The site on this target, an IrrE N-terminal-like domain-containing protein from Actinomycetes, mixes greasy and polar chemistry at close quarters. Pro98, Leu99, Ala102, Leu133 and Phe137 offer nonpolar surface, but among them lie charged and polar side chains such as Arg89, Asn93, Asp97 and Arg136. A binder has to cover the first kind without stranding the second. All the structures and binding effects described here are computed, and none has been measured.

The target sequence is MLTLKNKGGETVGITLNQLYQIAENAELNIIETPLNDDEMGYYDDSTHTILLDNTLNDRQKKCTLAHELVHAKHHDSNHDKRTEARTIRETANWLIDPLEYATIEQLYEGNGTLMALELDITMQVLDDYQHILASRF

The starting design, a helical minibinder of 76 residues, is SEKMVQQLENLLKSPYQRPVVLLAAAKQGYKTEKAAMAYLEEISKQPDELAEFLDLVREEDAEIFENPDADANLLQ

Backbone model:
Amino acid sequence: MLTLKNKGGETVGITLNQLYQIAENAELNIIETPLNDDEMGYYDDSTHTILLDNTLNDRQKKCTLAHELVHAKHHDSNHDKRTEARTIRETANWLIDPLEYATIEQLYEGNGTLMALELDITMQVLDDYQHILASRF
Amino acid sequence: SEKMVQQLENLLKSPYQRPVVLLAAAKQGYKTEKAAMAYLEEISKQPDELAEFLDLVREEDAEIFENPDADANLLQ
């Protein structure tokens, strides 16, 4: 479990600082550097290194670092479609609490921008989560 | 506890998450929707039991989310 509760008993999702701590505890190197326009992050298992694009805002960086940490957890040496699909699914599950999602969906239904802001994730992670929910049953 | 009741209600309104709640209740022995809803109404009056049940919903959601083929097996 990677979520924390605040003083009111509410679940608090994982933070960017906690993700950096997880990387440090796993002895992973993080390098923030310009990447290609189409890449926000990359995990290289042979060097135990995560690359993050240095123009990301904090919410983008949180979601990207979480994604690369999922690759690192699995020691992924390639990025084929099945590996990326699993990684996308695990990242969304890690970053989004289903009870908080249900609450936010009821409050902001139809406004994905407000939902993503309240859940402290990118629109891409929110879209991924919603696609996965729609495909379950 | 009022927050937890609202969380349960929100889950039950979601077409994507209502089946997860009903599956969690079924694993507690309440294998029809009528039995599940009676059970959920009863535990909504008991904060400790409701909190425990909501944790079971989280566990069930995570299992289904990480393992899509498990949904098909559990719903058979």

Think of methionine in place of the binder's Gln17 as a predicted upgrade to binding. Early in helix 2, the glutamine hydrogen-bonds to the backbone of the target's Pro98, whereas methionine packs against that proline. The binder's tail also gains contacts with the target's Arg89 and His131. A nonpolar neighbor probably suits the proline ring, and this variant becomes the running best.

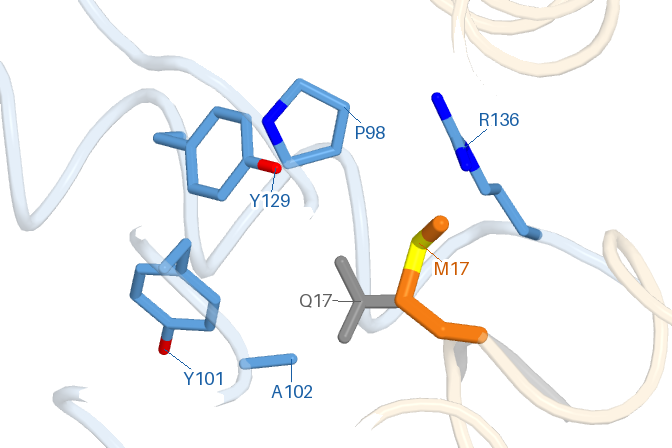
Methionine in place of binder Gln17 near target Pro98 and Tyr101, with the old side chain gray, the new one orange and target residues blue. Throughout, dashed lines are the polar contacts of just the one model drawn; the text follows the consensus of the predictions, so the two can differ.

Consider lysine in place of Asp71, in the binder's tail loop, which is predicted to leave binding about where it is. The aspartate lies against the target's Ala85, Arg86 and Arg89, making a salt bridge with the last; lysine only grazes Arg136, and the binder's Asn73 lets go of His131 and Ser135. These tail contacts apparently count for little. Asp71 stays.

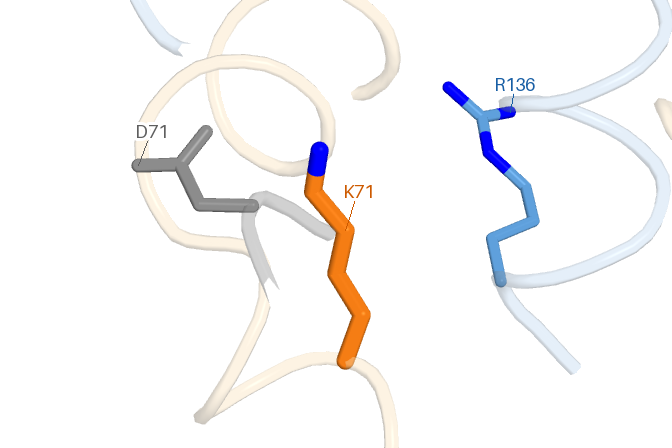
Lysine in place of binder Asp71 near target Arg136, with the old binder laid onto the new pose.

In terms of binding the target, phenylalanine in place of Leu22 presumably makes the binder inferior to the running best. Neither side chain at this helix 2 position touches the target consistently. The binder's Leu23 gains the target's Phe137, while its Asp61 and Phe65 each lose a contact with Arg136. The larger ring may disturb the binder's own packing, though the contacts do not settle it. Leucine is retained.

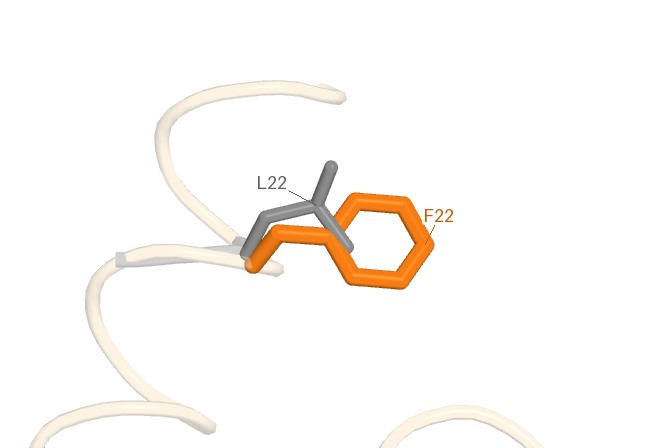
Phenylalanine in place of binder Leu22, with no target residue close enough to be drawn.

Relative to the running best, glutamine in place of Leu11 makes the binder a far poorer predicted binder of the target. The leucine reaches from helix 1 onto the target's Leu99 and Ala102; with glutamine, no reliable bound arrangement emerges. An amide is about as large as leucine's branched end but costly to strip of water, so this patch likely needs hydrocarbon. Leu11 stays.

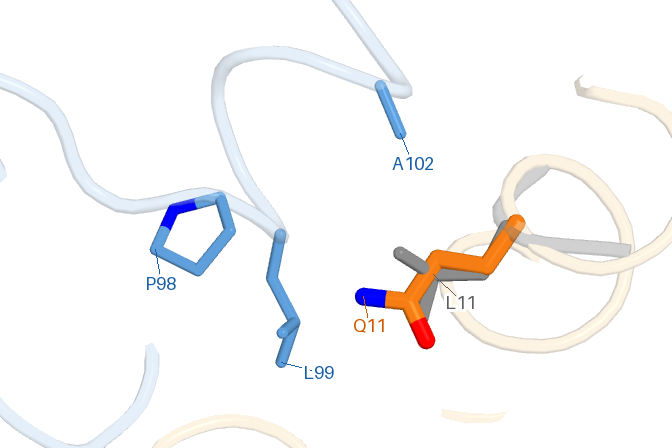
Glutamine in place of binder Leu11 near target Pro98, Leu99 and Ala102, with the variant laid onto the earlier design's pose.

The variant with aspartate in place of Leu74 is one to drop, as it is predicted to bind worse. This tail leucine rests against the target's Ala85, Ile88, Arg89, His131 and Ile132, while aspartate finds no lasting partner. Other binder contacts with Arg86, His131 and Arg136 also go, although its Leu23 picks up Phe137. A carboxylate presumably prefers water to this partly greasy surface.

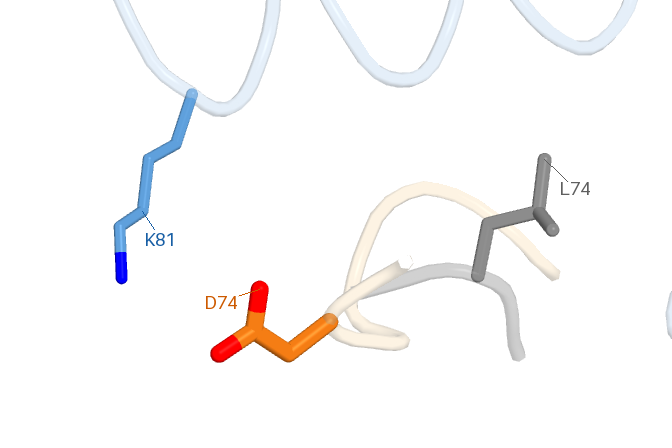
Aspartate in place of binder Leu74 near target Lys81, with the old binder laid onto the new pose.

Think of glutamine in place of Asn10, on helix 1, as a predicted downgrade. Asparagine packs against the target's Ala102, Thr103 and Gln106 and hydrogen-bonds to Thr103. Glutamine loses both that bond and the Ala102 contact, and the tail slips from Arg89 and His131. The extra methylene probably carries the amide past its partner, so asparagine remains.

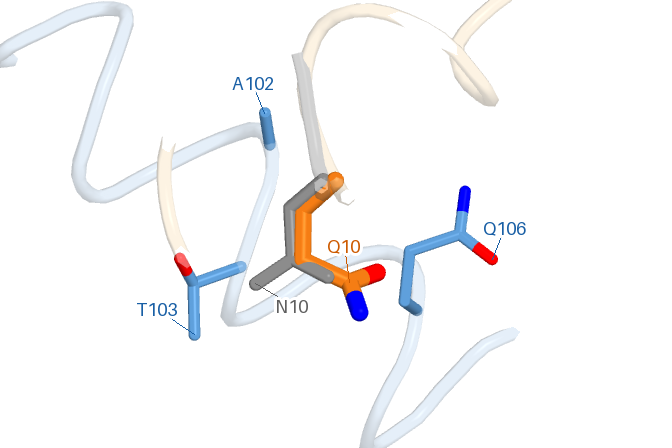
Glutamine in place of binder Asn10 beside target Ala102, Thr103 and Gln106.

Consider tyrosine in place of Ala72, which tends to improve binding in the predictions. The alanine has no regular contact with the target, but tyrosine reaches from the tail loop to its Phe137. The binder's Pro68 now meets Arg89, while its Asp71 gives up Arg86 and Arg89, salt bridge included. Covering an exposed phenyl ring seems to be worth that exchange, and Tyr72 joins Met17 in the running best.

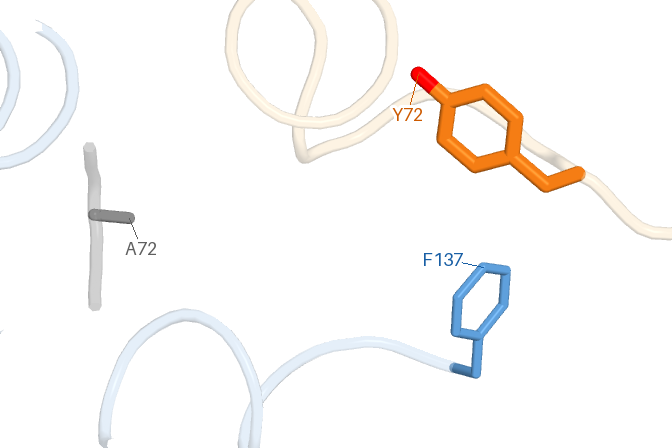
Tyrosine in place of binder Ala72 beside target Phe137, with the old binder laid onto the new pose.

For binding the target, lysine in place of Pro68 presumably leaves the binder far inferior to the running best. The proline, just past helix 4, packs against the target's Arg89. Lysine merely brushes Arg89 and Ser135, and the binder's Tyr72 comes off Phe137. Proline's rigidity may be what aims the tail, and a positive charge beside an arginine could add to the cost. Proline is kept.

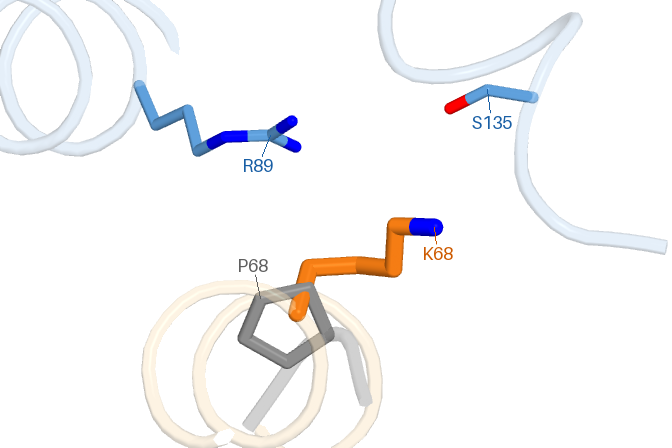
Lysine in place of binder Pro68 near target Arg89 and Ser135.

Relative to the running best, asparagine in place of Arg58 gives a much poorer predicted binder. From helix 4, the arginine forms a salt bridge with the target's Asp97 and lies against Leu99. With asparagine, the binder cannot be placed on the target with any confidence. Short and neutral, it probably supplies neither the charge nor the reach, and Arg58 stays.

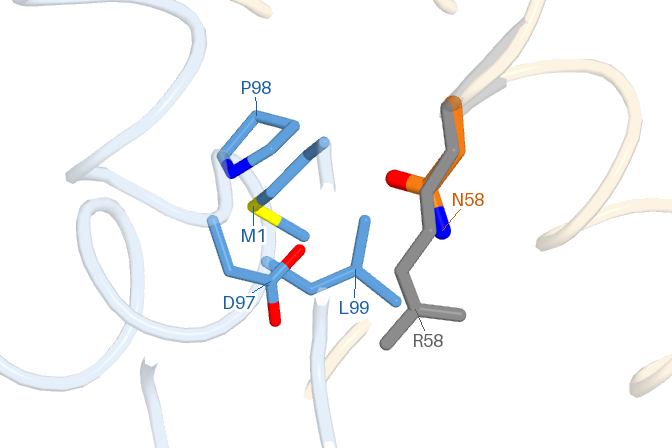
Asparagine in place of binder Arg58 near target Asp97, Pro98 and Leu99, with the variant laid onto the earlier design's pose.

The variant with histidine in place of Asn10 brings no predicted gain and no loss. Histidine preserves the packing on the target's Ala102, Thr103 and Gln106, along with the hydrogen bond to Thr103. Its ring can present a nitrogen at about the distance of asparagine's amide, which may be why it is tolerated where glutamine is not. The running best keeps asparagine.

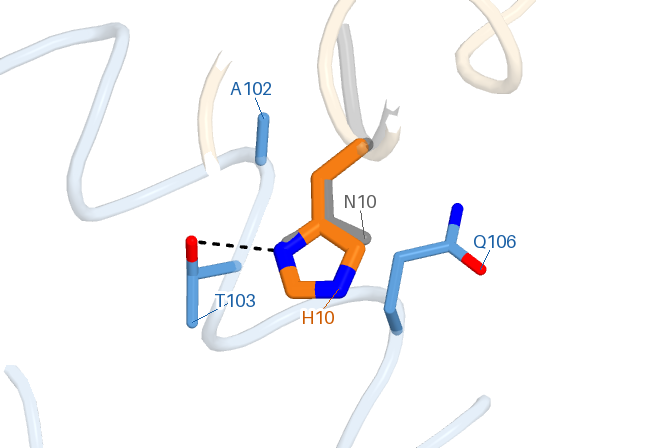
Histidine in place of binder Asn10 beside target Ala102, Thr103 and Gln106.

Think of glutamine in place of Asp61, on helix 4, as a large predicted upgrade. The aspartate touches the target's Pro98 and holds Arg136 by a salt bridge and a backbone hydrogen bond. Glutamine gives up Arg136 and instead hydrogen-bonds to Asn93, Tyr129 and the backbone of Ile96, packing against Pro98 and Tyr129.

The whole binder shifts as well: its Gln7 meets the target's Leu99, its Leu11 reaches Pro98, its Tyr16 trades Ala134 for Tyr101, and its Phe65 leaves Arg136. A longer, neutral side chain that both donates and accepts hydrogen bonds probably satisfies this polar cluster as a carboxylate cannot. Gln61 is carried forward with Met17 and Tyr72.

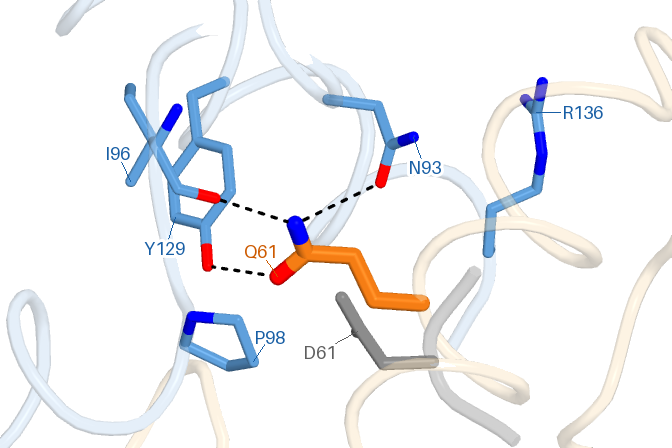
Glutamine in place of binder Asp61 among target Asn93, Ile96, Pro98, Tyr129 and Arg136.

Consider phenylalanine in place of Tyr16, which tends to leave predicted binding alone. From the loop between helices 1 and 2, either ring lies against the target's Tyr101, Gln130 and Leu133. The hydroxyl therefore seems to add little, and the running best is unchanged.

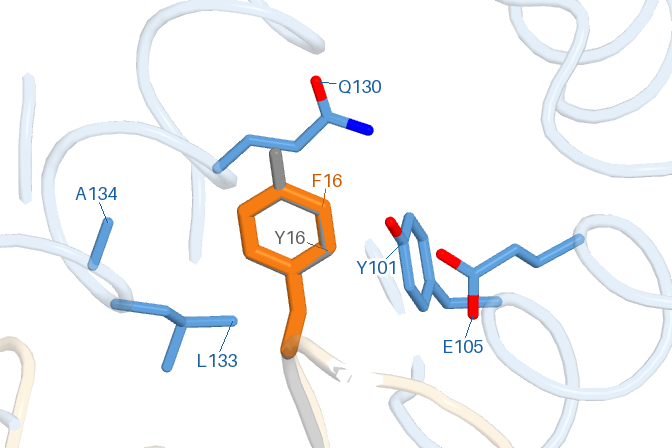
Phenylalanine in place of binder Tyr16 near target Tyr101, Gln130 and Leu133.

In terms of binding, methionine in place of Ile64 presumably puts the binder on par with the running best. Both side chains pack from helix 4 against the target's Arg136 and Phe137, and the variant adds a hydrogen bond from its backbone to Arg136. Nonpolar bulk of either shape appears sufficient, so isoleucine stays.

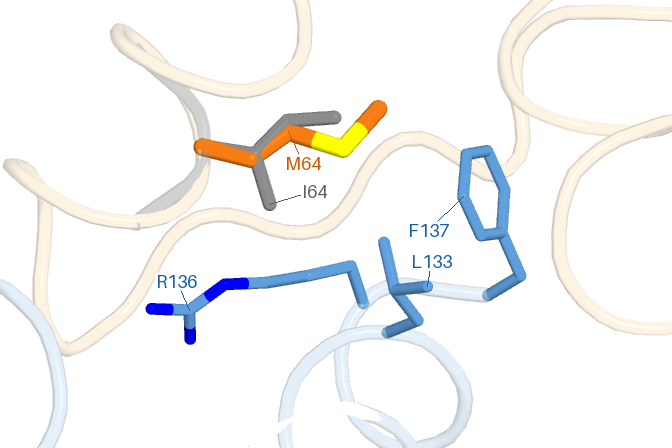
Methionine in place of binder Ile64 near target Leu133, Arg136 and Phe137.

Relative to the running best, valine in place of Pro15 makes an equivalent predicted binder. The loop proline hardly reaches the target's Glu105, whereas valine, which has the backbone NH that proline lacks, hydrogen-bonds to it through the main chain. Competition from water or a looser loop may offset that bond. Pro15 is retained.

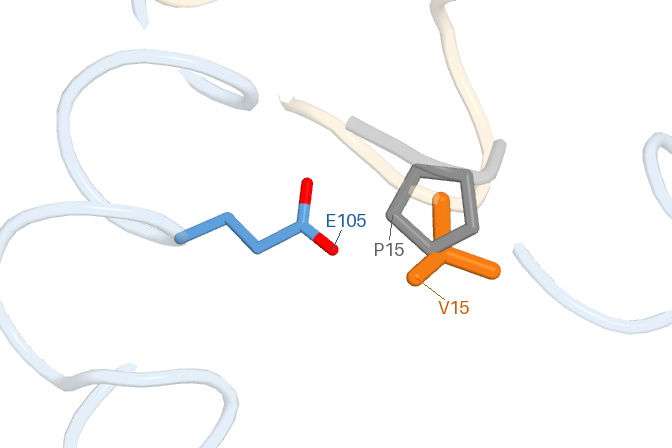
Valine in place of binder Pro15 beside target Glu105.

The variant with methionine in place of Ala70 shows neither gain nor loss in predicted binding. Alanine only skims the target's Arg136; methionine packs against it, but the binder's Tyr72 loses its main-chain hydrogen bond with that same arginine. The two changes in the tail may simply cancel, and alanine stays.

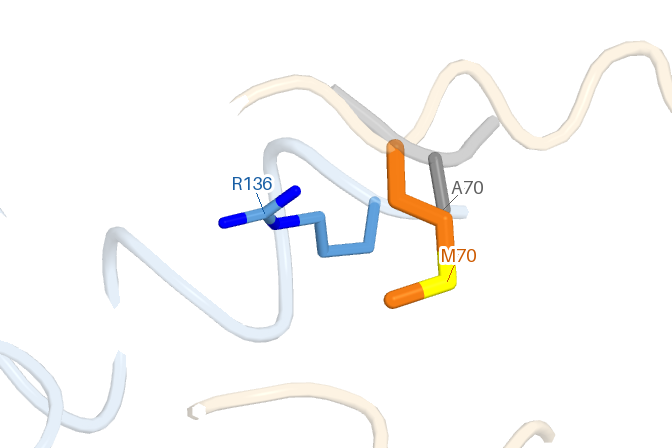
Methionine in place of binder Ala70 beside target Arg136.

Think of leucine in place of Tyr72 as a neutral substitution for predicted binding. Leucine still covers the target's Arg136 and Phe137, though it lacks the main-chain hydrogen bond that tyrosine has with Arg136. The binder's Ala70 backbone now bonds to Arg136, while its Glu66 loses a backbone bond to Arg89. Taken with the alanine comparison, this suggests that the position needs nonpolar reach more than aromaticity. Tyrosine is kept.

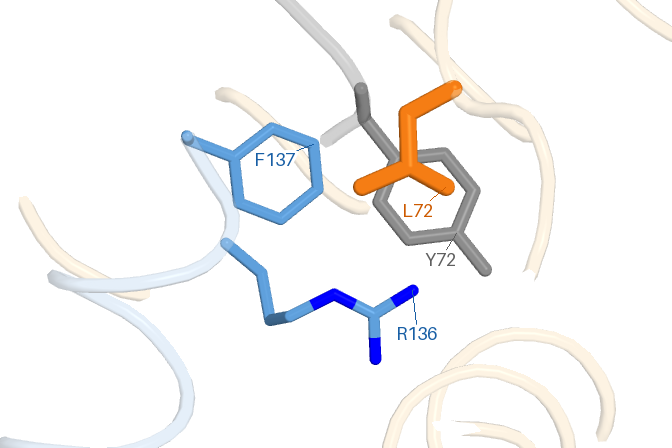
Leucine in place of binder Tyr72 beside target Arg136 and Phe137.

The best design overall thus carries Met17, Gln61 and Tyr72. It is predicted to bind far better than the starting design, with a confidently modelled interface.

Its sequence is SEKMVQQLENLLKSPYMRPVVLLAAAKQGYKTEKAAMAYLEEISKQPDELAEFLDLVREEQAEIFENPDADYNLLQ

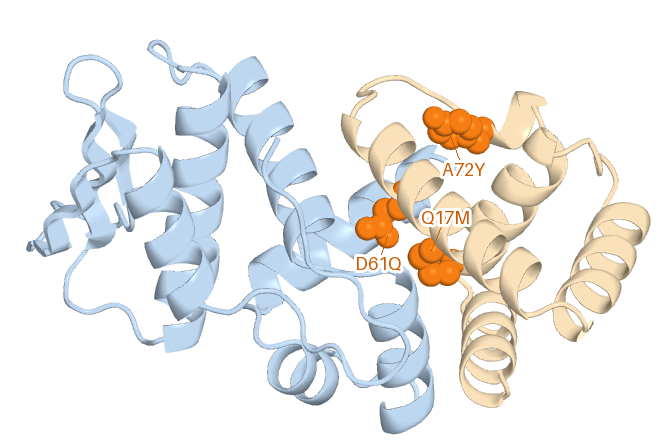
The whole final complex, with the target pale blue, the binder pale orange and the side chains that differ from the start as orange spheres.

What the predictions favor against this target is, first, nonpolar cover for its Pro98, Leu99 and Ala102, from leucine at binder position 11 and methionine at 17. Beside that patch they favor arginine at 58 to pair with the target's Asp97, and glutamine at 61 to bond with Asn93, Tyr129 and the Ile96 backbone. Position 10 suits asparagine or histidine, either able to bond to the target's Thr103.

Further along the site, the models favor an aromatic ring at binder position 16 and sizeable hydrophobic side chains at 64 and 72 over the target's Arg136 and Phe137, with proline at 68 before the tail. The binder's Phe65 packs broadly between the target's Arg89 and Leu133, though no variant tests it.

The predictions argue against glutamine at binder position 10 or 11, a bulky ring at 22, a short neutral residue at 58, lysine at 68 and, at least in the earlier pose, aspartate at 74. Extra peripheral contacts at 15 or 70 bring no computed gain, and salt bridges have to be judged individually: the one to the target's Asp97 appears central, while those to Arg89 and Arg136 can be given up.